# A minibinder on the strands and helices of a cyclic nucleotide-binding domain

Let's begin with the surface our binder covers. One part is a set of strands, offering backbone for hydrogen bonding, and beside it lies a helical patch rich in aromatic side chains. The target is a cyclic nucleotide-binding domain protein from Flavobacteriaceae.

Here is its sequence: MLDAHQISTKSYFIRKGMLRTYFLKDGKEVSEYFCSVNEWINSPRSFMQRKKDIYYIDAIETTEAFSLHVNDLVYLFDHFPEMERYSRLSMGTIFGHLMERITSMRFASAKEKYDHFCETYHDIYHRIPLGMIASYIGITQETLSRIRAEK

And here is our 67-residue starting minibinder: MTKKEKNKKLNIIPIKPRKDGGVDPEEAEILISVDVNYEIAEKHKPEKITPETQGEWFEKIIEEVKN

Here is the predicted structure of the unmutated complex.
């Protein structure tokens, strides 16, 4: 039995590069969100070792990160309150990204979805492969290429 | 808590972009693993914790163990 889908309790703090989360829909990757330098990315939530998590994390660039088990992170929170305060602010940022994604799915044309993506990820969008952006916003890569050429 | 030192691990992991079935963070090899306890963490704690100083803090913890 492969344990490639084992439940993970690790969090990653990125020092260089970029990680993303994604899930599989009908065997195809769908990107969920992207994290770069000085950001935390948490392991996908999983409840049972026998039950596969729907979210994965991988690198889209060569990446160096610090890896902490959740217990190690809790230790730091318990002993360094300033880190806990920062963590709450960081969670607010992640929440904002997810709300922008929901808004984009609701009302946006393909061009509006791309524009919202670039606004949400304004620092890093040019580093993200077109196929991953296309899967994130739910359009074909051909359509995305055409939209990018318009401006 | 047991184990007075509460040895906690801070790891450095290098991750290469996967092509197909490549390595993800869950499978990345640990290059450096250091014990993080209160004394080591407090010694290098920045005056203010920000995204940038948090990374520097972790790097200083790692540097102490390398030497």
């Amino acid at each position: 039995m492969l344990d490639a889908h084992q439940i993970s309790t690790k969090s990653y703090f990125i020092r260089k590069g970029m990680l993303r989360t994604y899930f599989l829909k009908d065997g195809k990757e769908v990107s969920e969100y992207f994290c770069s330098v000085n950001e935390w990315i948490n392991s996908p939530r999983s409840f049972m070792q026998r039950k596969k998590d729907i979210y994965y994390i991988d690198a889209i660039e060569t990446t160096e990160a610090f890896s902490l088990h959740v217990n190690d992170l809790v230790y730091l929170f318990d002993h360094f309150p300033e880190m806990e305060r920062y963590s709450r602010l960081s969670m607010g940022t992640i929440f904002g990204h997810l709300m922008e994604r929901i808004t984009s799915m609701r009302f946006a044309s393909a061009k509006e979805k791309y524009d919202h993506f670039c606004e949400t990820y304004h620092d890093i969008y040019h580093r993200i492969p077109l196929g991953m952006i296309a899967s994130y916003i739910g359009i074909t890569q051909e359509t995305l290429s055409r939209i990018r050429a318009e401006k | 808590m047991t184990k007075k030192e509460k040895n906690k691990k801070l790891n450095i992991i290098p991750i290469k972009p996967r092509k197909d079935g490549g390595v993800d963070p869950e499978e990345a090899e640990i290059l450096i693993s250091v014990d993080v306890n209160y004394e080591i963490a407090e010694k290098h704690k920045p005056e203010k914790i920000t995204p940038e100083t948090q990374g520097e803090w972790f790097e200083k913890i790692i540097e102490e163990v390398k030497n």

Every structure and every binding outcome we discuss is a computer prediction, with nothing measured. Each candidate is made from the current lead, the best design so far, and compared with it.

## The third helix and the first strand

We start with N37S + Q54I. If these mutations go ahead, the current lead is predicted to remain by far the better binder. In the binder's third helix, Q54 hydrogen bonds to target W40 and lies against F13 and Y86. Isoleucine cannot make that bond, and it trades W40 for target M83. Binder loop position 37 loses a faint touch on target Y75. We cannot separate the two effects.

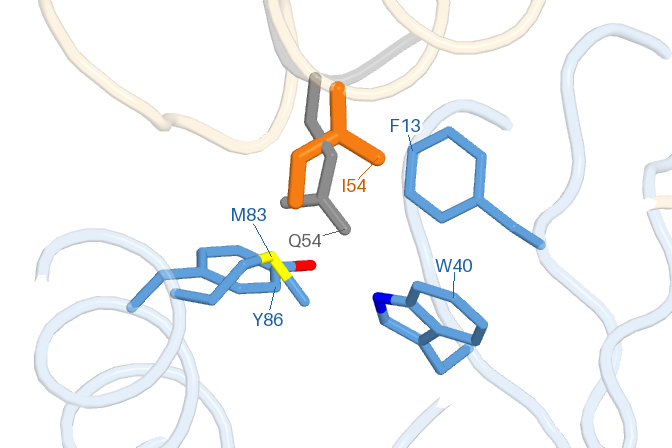
Q54I near target F13, W40, M83 and Y86, with the old side chain gray, the new one orange and target residues blue. These views use one predicted model apiece and draw its polar contacts as dashes; the description keeps to bonds found in a majority of the models.

The L10I + N37H candidate shows greatly reduced predicted binding. L10, on the binder's first strand, rests against target F66 and L68, while binder N37 is peripheral. The mutant cannot be placed reliably on the target, so contacts offer no explanation.

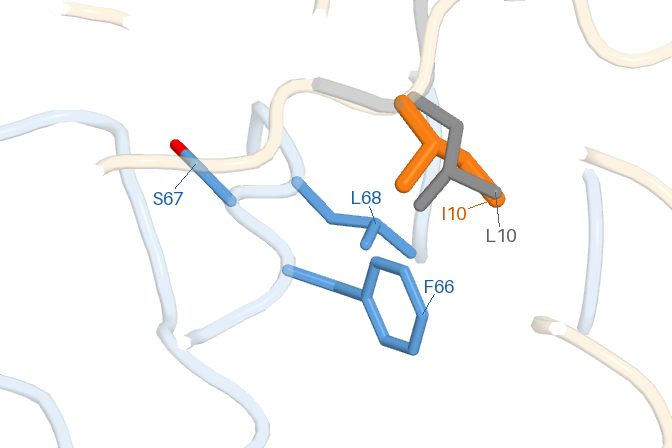
L10I beside target F66, S67 and L68.

Judged against the current lead, P17F + Q54I has a firmer predicted hold, and both mutations carry forward. The binder's strand residue P17 lies along target I60, E61 and T62; phenylalanine instead meets Y12 and T63 and forms a backbone hydrogen bond with T63. Proline lacks a backbone NH, so replacing it plausibly helps the strands pair. Binder V23 also gains a backbone bond to target I57, while binder I54 again gives up target W40. Neither mutation is tested alone.

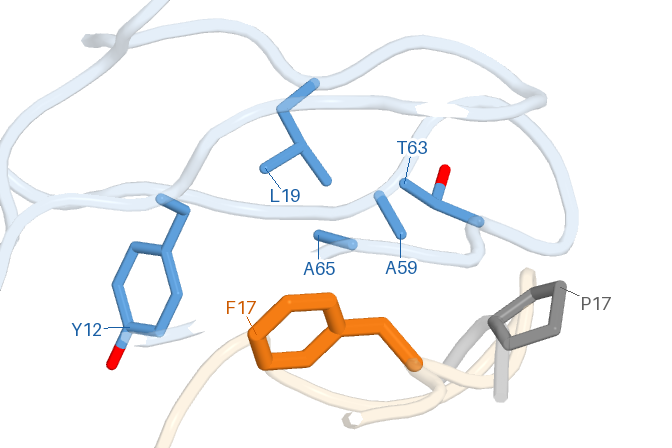
P17F near target Y12, L19, A59, T63 and A65, with the old binder laid onto the new pose.

F17V alone is predicted to outperform the current lead, and so replaces it. Valine keeps the backbone bond to target T63 and now sits against A59 instead of Y12. A compact, beta-branched side chain favors strand geometry and may fit this spot more comfortably.

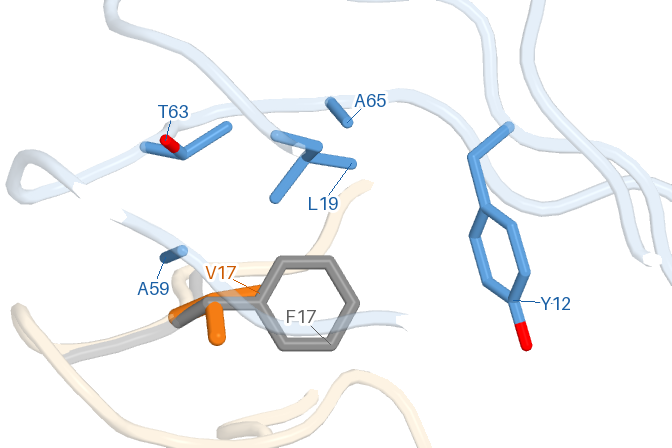
F17V among target Y12, L19, A59, T63 and A65.

The P14M + K16N + I49K + I54Y candidate shows sharply reduced predicted binding. On the binder's strand, M14 adds target E64, but N16 lets go of target T62. The binder's loop residue I49 and helix residue I54 both cover target M83 and Y86. In a shifted pose, their replacements reach target R85 and neither touches M83. Losing that hydrophobic cover may be part of the cost.

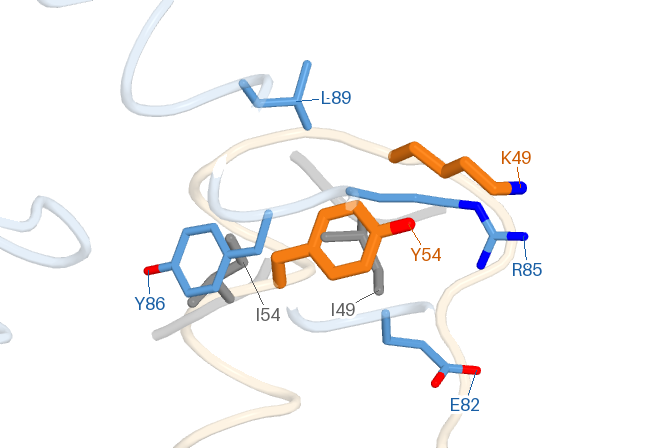
I54Y + I49K near target E82, R85, Y86 and L89, with the old binder laid onto the new pose.

Next to the current lead, N11Y + I12W has a far looser modelled hold. Both sit on the binder's strand. Position 11 loses its backbone hydrogen bond to target D72, and position 12 leaves target F66 and L68 for E64. The pose moves, perhaps because two large rings cannot fit the existing strand arrangement.

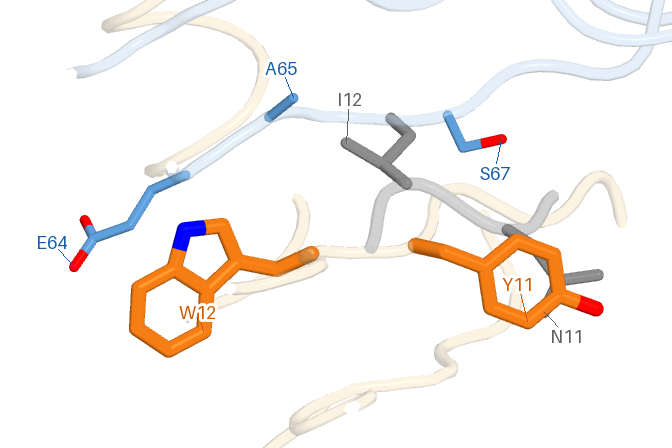
I12W + N11Y near target E64, A65 and S67, with the old binder laid onto the new pose.

## The loops and the target's helical patch

If we make K8F + K16I + K19Y + E27I, we expect the current lead to stay the better binder. In a binder loop, F8 reaches target Y75 and L76 but cannot keep lysine's salt bridge to D72. Binder positions 16 and 19 release target T62 and E61, and position 27 has no lasting contact either way. Backbone bonds from binder D20 and G21 to target A59 also vanish, so the losses may outweigh the new packing.

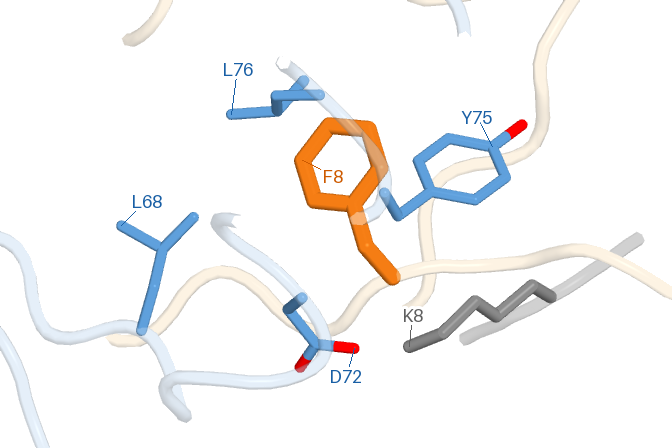
K8F near target L68, D72, Y75 and L76, with the old binder laid onto the new pose.

The A41E candidate shows reduced predicted binding. This alanine, in the binder's second helix, touches target F80. Glutamate keeps that contact and even adds a hydrogen bond to target Y75, but putting a charge among aromatic rings probably costs more than the bond returns. Binder K8 also loses its salt bridge.

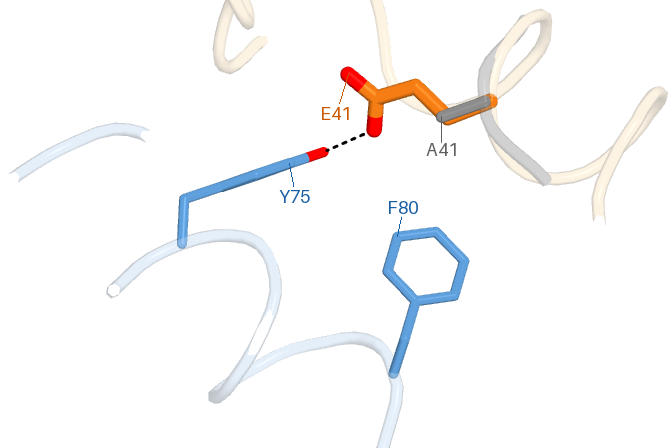
A41E beside target Y75 and F80.

Against the current lead, the predicted hold of V17R + I49G + I54Y + G55S is much looser. Binder R17 retains valine's contacts, S55 only grazes the target, and Y54 gains hydrogen bonds to target S87 and the M83 backbone. Binder G49 bonds to the backbone of target E82 but has no side chain to cover M83 and Y86. That loss could matter, though the causes are entangled.

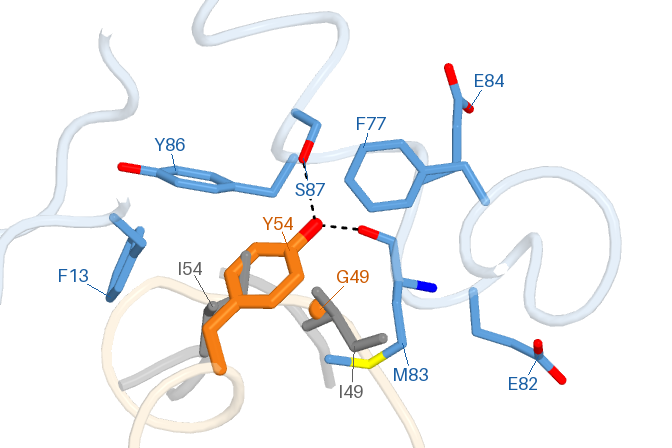
I54Y + I49G near target F13, F77, E82, M83, E84, Y86 and S87.

With M1W + A41L, the current lead is only matched in predicted binding, and it stays. At the binder's N terminus, tryptophan adds target Y75 and F80 to methionine's contact with H79, while binder L41 adds target L76. However, binder Y38 loses target H79 and F80, so gains and losses may cancel.

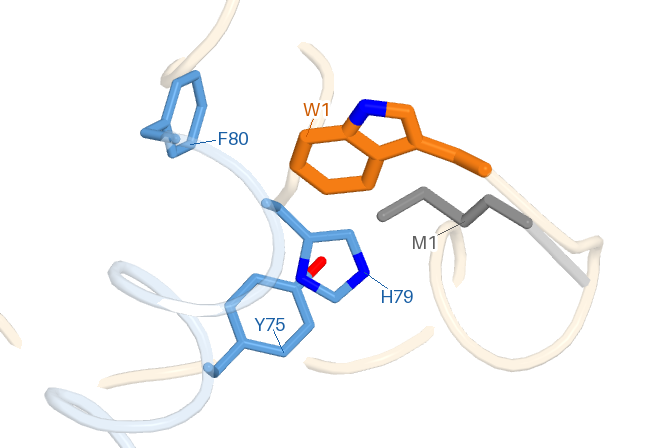
M1W beside target Y75, H79 and F80.

The L10I + N37D + A41L + K45A candidate shows improved predicted binding and becomes the current lead. Binder I10 adds target L76 to D72 and Y75, and binder L41 spans target Y75, L76 and F80. In the binder's loops, D37 makes no lasting contact, and A45 keeps target F80 while giving up a salt bridge to E82. Fuller hydrophobic packing around target L76 is a reasonable explanation, but no single mutation can take the credit. Notice that L10I and A41L have each appeared before, in other company, without a gain.

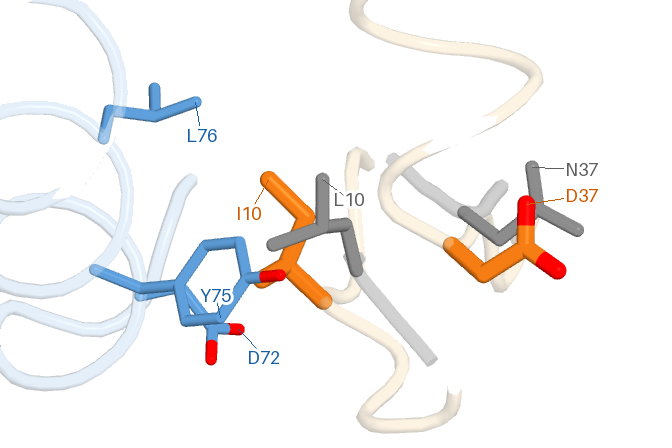
L10I + N37D with target D72, Y75 and L76.

Compared with the current lead, K6R + W57A is predicted to hold neither more firmly nor more loosely, and we leave it behind. Position 6, in the binder's first helix, just brushes target Y75 either way. In its third helix, removing the tryptophan ends a contact with target F80, while binder F58 and I62 pick up target F13 and F66. That large ring seems dispensable here.

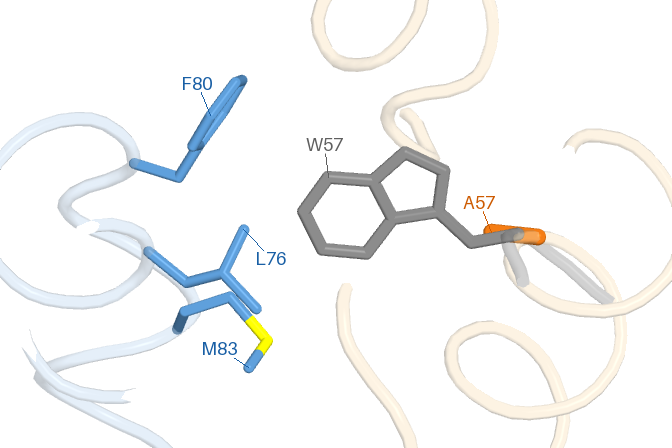
W57A near target L76, F80 and M83.

## The strand's end and the second helix

Should V17S + I49L go ahead, the current lead remains the better predicted binder. Binder S17 keeps the backbone bond to target T63 but loses the packing against A59, and binder V23 loses its bond to target I57. Binder L49 gains a backbone hydrogen bond to target E82 and keeps M83, yet misses Y86. Either loss of nonpolar contact could contribute.

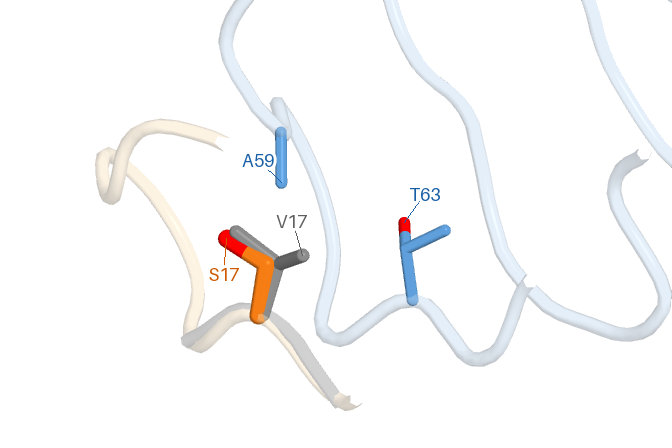
V17S beside target A59 and T63.

The L41F candidate shows reduced computed binding. Leucine reaches target Y75, L76 and F80, whereas phenylalanine keeps only L76 and F80, and binder M1 comes away from target Y75 and H79. Because this mutation stands alone, we can infer that the rigid ring fits this site less well than leucine.

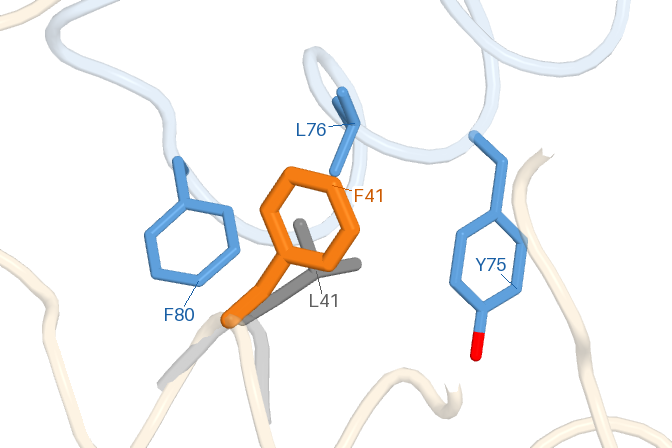
L41F beside target Y75, L76 and F80.

Set against the current lead, V17Q + L41M has a looser predicted hold. The pose shifts, and binder Q17 exchanges target A59 and the T63 backbone bond for contacts with I60 and E61, including a hydrogen bond to the I60 backbone. Binder M41 loses target L76. Both the strand pairing and the helical packing may suffer.

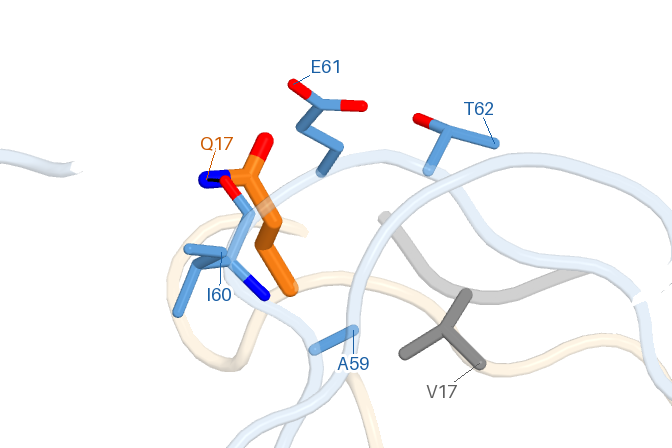
V17Q near target A59, I60, E61 and T62, with the old binder laid onto the new pose.

## Across the binder's helical face

If we introduce K16N + Y38L + P51I + E52I, the current lead is expected to be much the better binder. In the lead, strand residue K16 meets target T62, and second-helix Y38 meets target H79 and F80. In its third helix, P51 rests on target N38 and Y86, while E52 hardly reaches the target. The mutant has no dependable pose, so we cannot say which change matters.

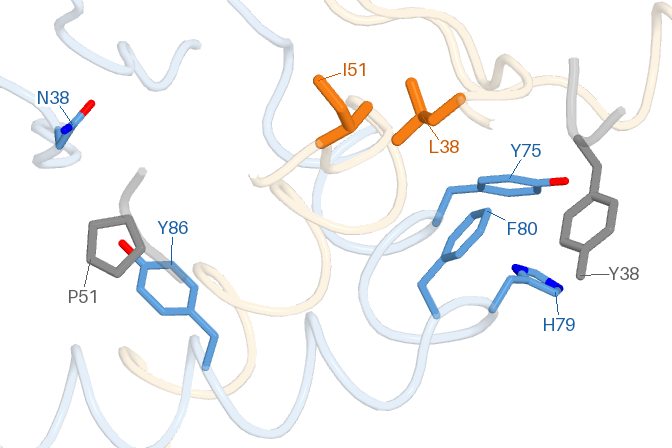
P51I + Y38L near target N38, Y75, H79, F80 and Y86, with the candidate laid onto the earlier design's pose.

The I10L + Y38K + W57I + E59L candidate shows strongly reduced predicted binding. Binder L10 loses target L76, binder K38 leaves target H79 and F80 for Y75, and binder I57 loses target F80. In the binder's third helix, L59 still touches target R15 and F66 but cannot form glutamate's salt bridge with R15. Since an earlier candidate tolerates losing W57, the other changes look likelier causes.

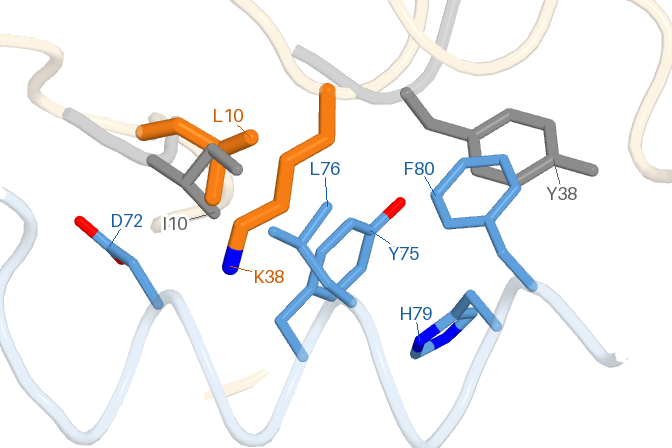
I10L + Y38K near target D72, Y75, L76, H79 and F80.

Judged against the current lead, I10L + I12L + L41F + F58Q has a far looser computed hold. Both strand leucines keep their positions' partners, but binder F41 touches only target L76. In the binder's third helix, F58 spans target W40, F66, L68 and L76, and glutamine retains only F66. A polar group in that hydrophobic cluster plausibly adds to the cost we have seen for L41F.

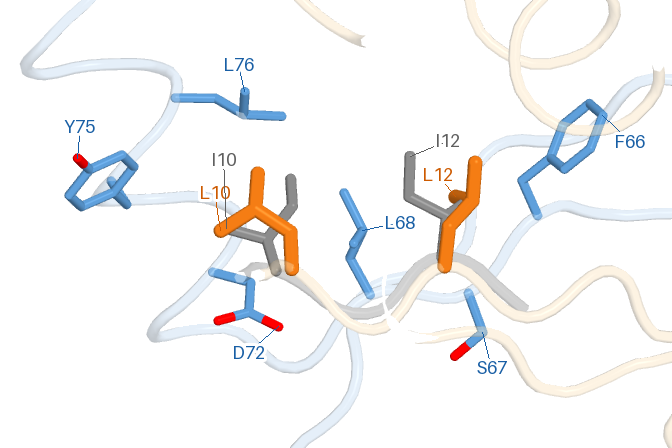
I10L + I12L near target F66, S67, L68, D72, Y75 and L76.

## The interface as a whole

Our best design carries L10I + P17V + N37D + A41L + K45A + Q54I, and it is predicted to bind far better than the start, with a confidently modelled interface.

Here is its sequence: MTKKEKNKKINIIPIKVRKDGGVDPEEAEILISVDVDYEILEKHAPEKITPETIGEWFEKIIEEVKN

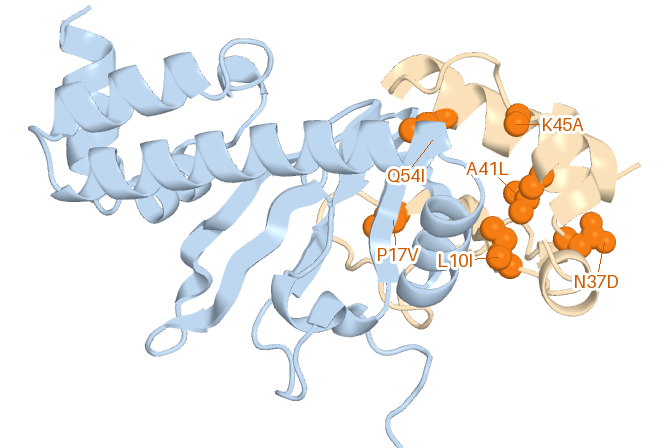
The final complex, with the target pale blue, the binder pale orange and side chains that differ from the start as orange spheres.

So what does this target want? Along its strands, the predictions favor backbone pairing, from binder I13, I15 and V17 to target S67, A65 and T63, continued by the following loop onto target A59 and I57. At binder position 17 they favor compact, nonpolar valine over phenylalanine, and candidates with polar residues there fall behind, though always alongside other mutations.

Around the target's helices, they favor well-fitted hydrophobic side chains: binder I10 and L41 on target Y75 and L76, binder Y38 on target H79 and F80, and binder I49 and I54 on target M83 and Y86. Between the two surfaces, binder I12 and aromatic F58 cover target F66 and L68, while acidic E59 pairs with target R15. Most of these preferences come from combined mutations and remain tentative.

The predictions argue against glutamate or phenylalanine at binder position 41 and, less directly, against bulky rings at 11 and 12, tyrosine at 54, or stripping hydrophobic side chains from 49 and 58. They favor keeping the strand paired and the aromatic patch covered over adding a hydrogen bond at the expense of either.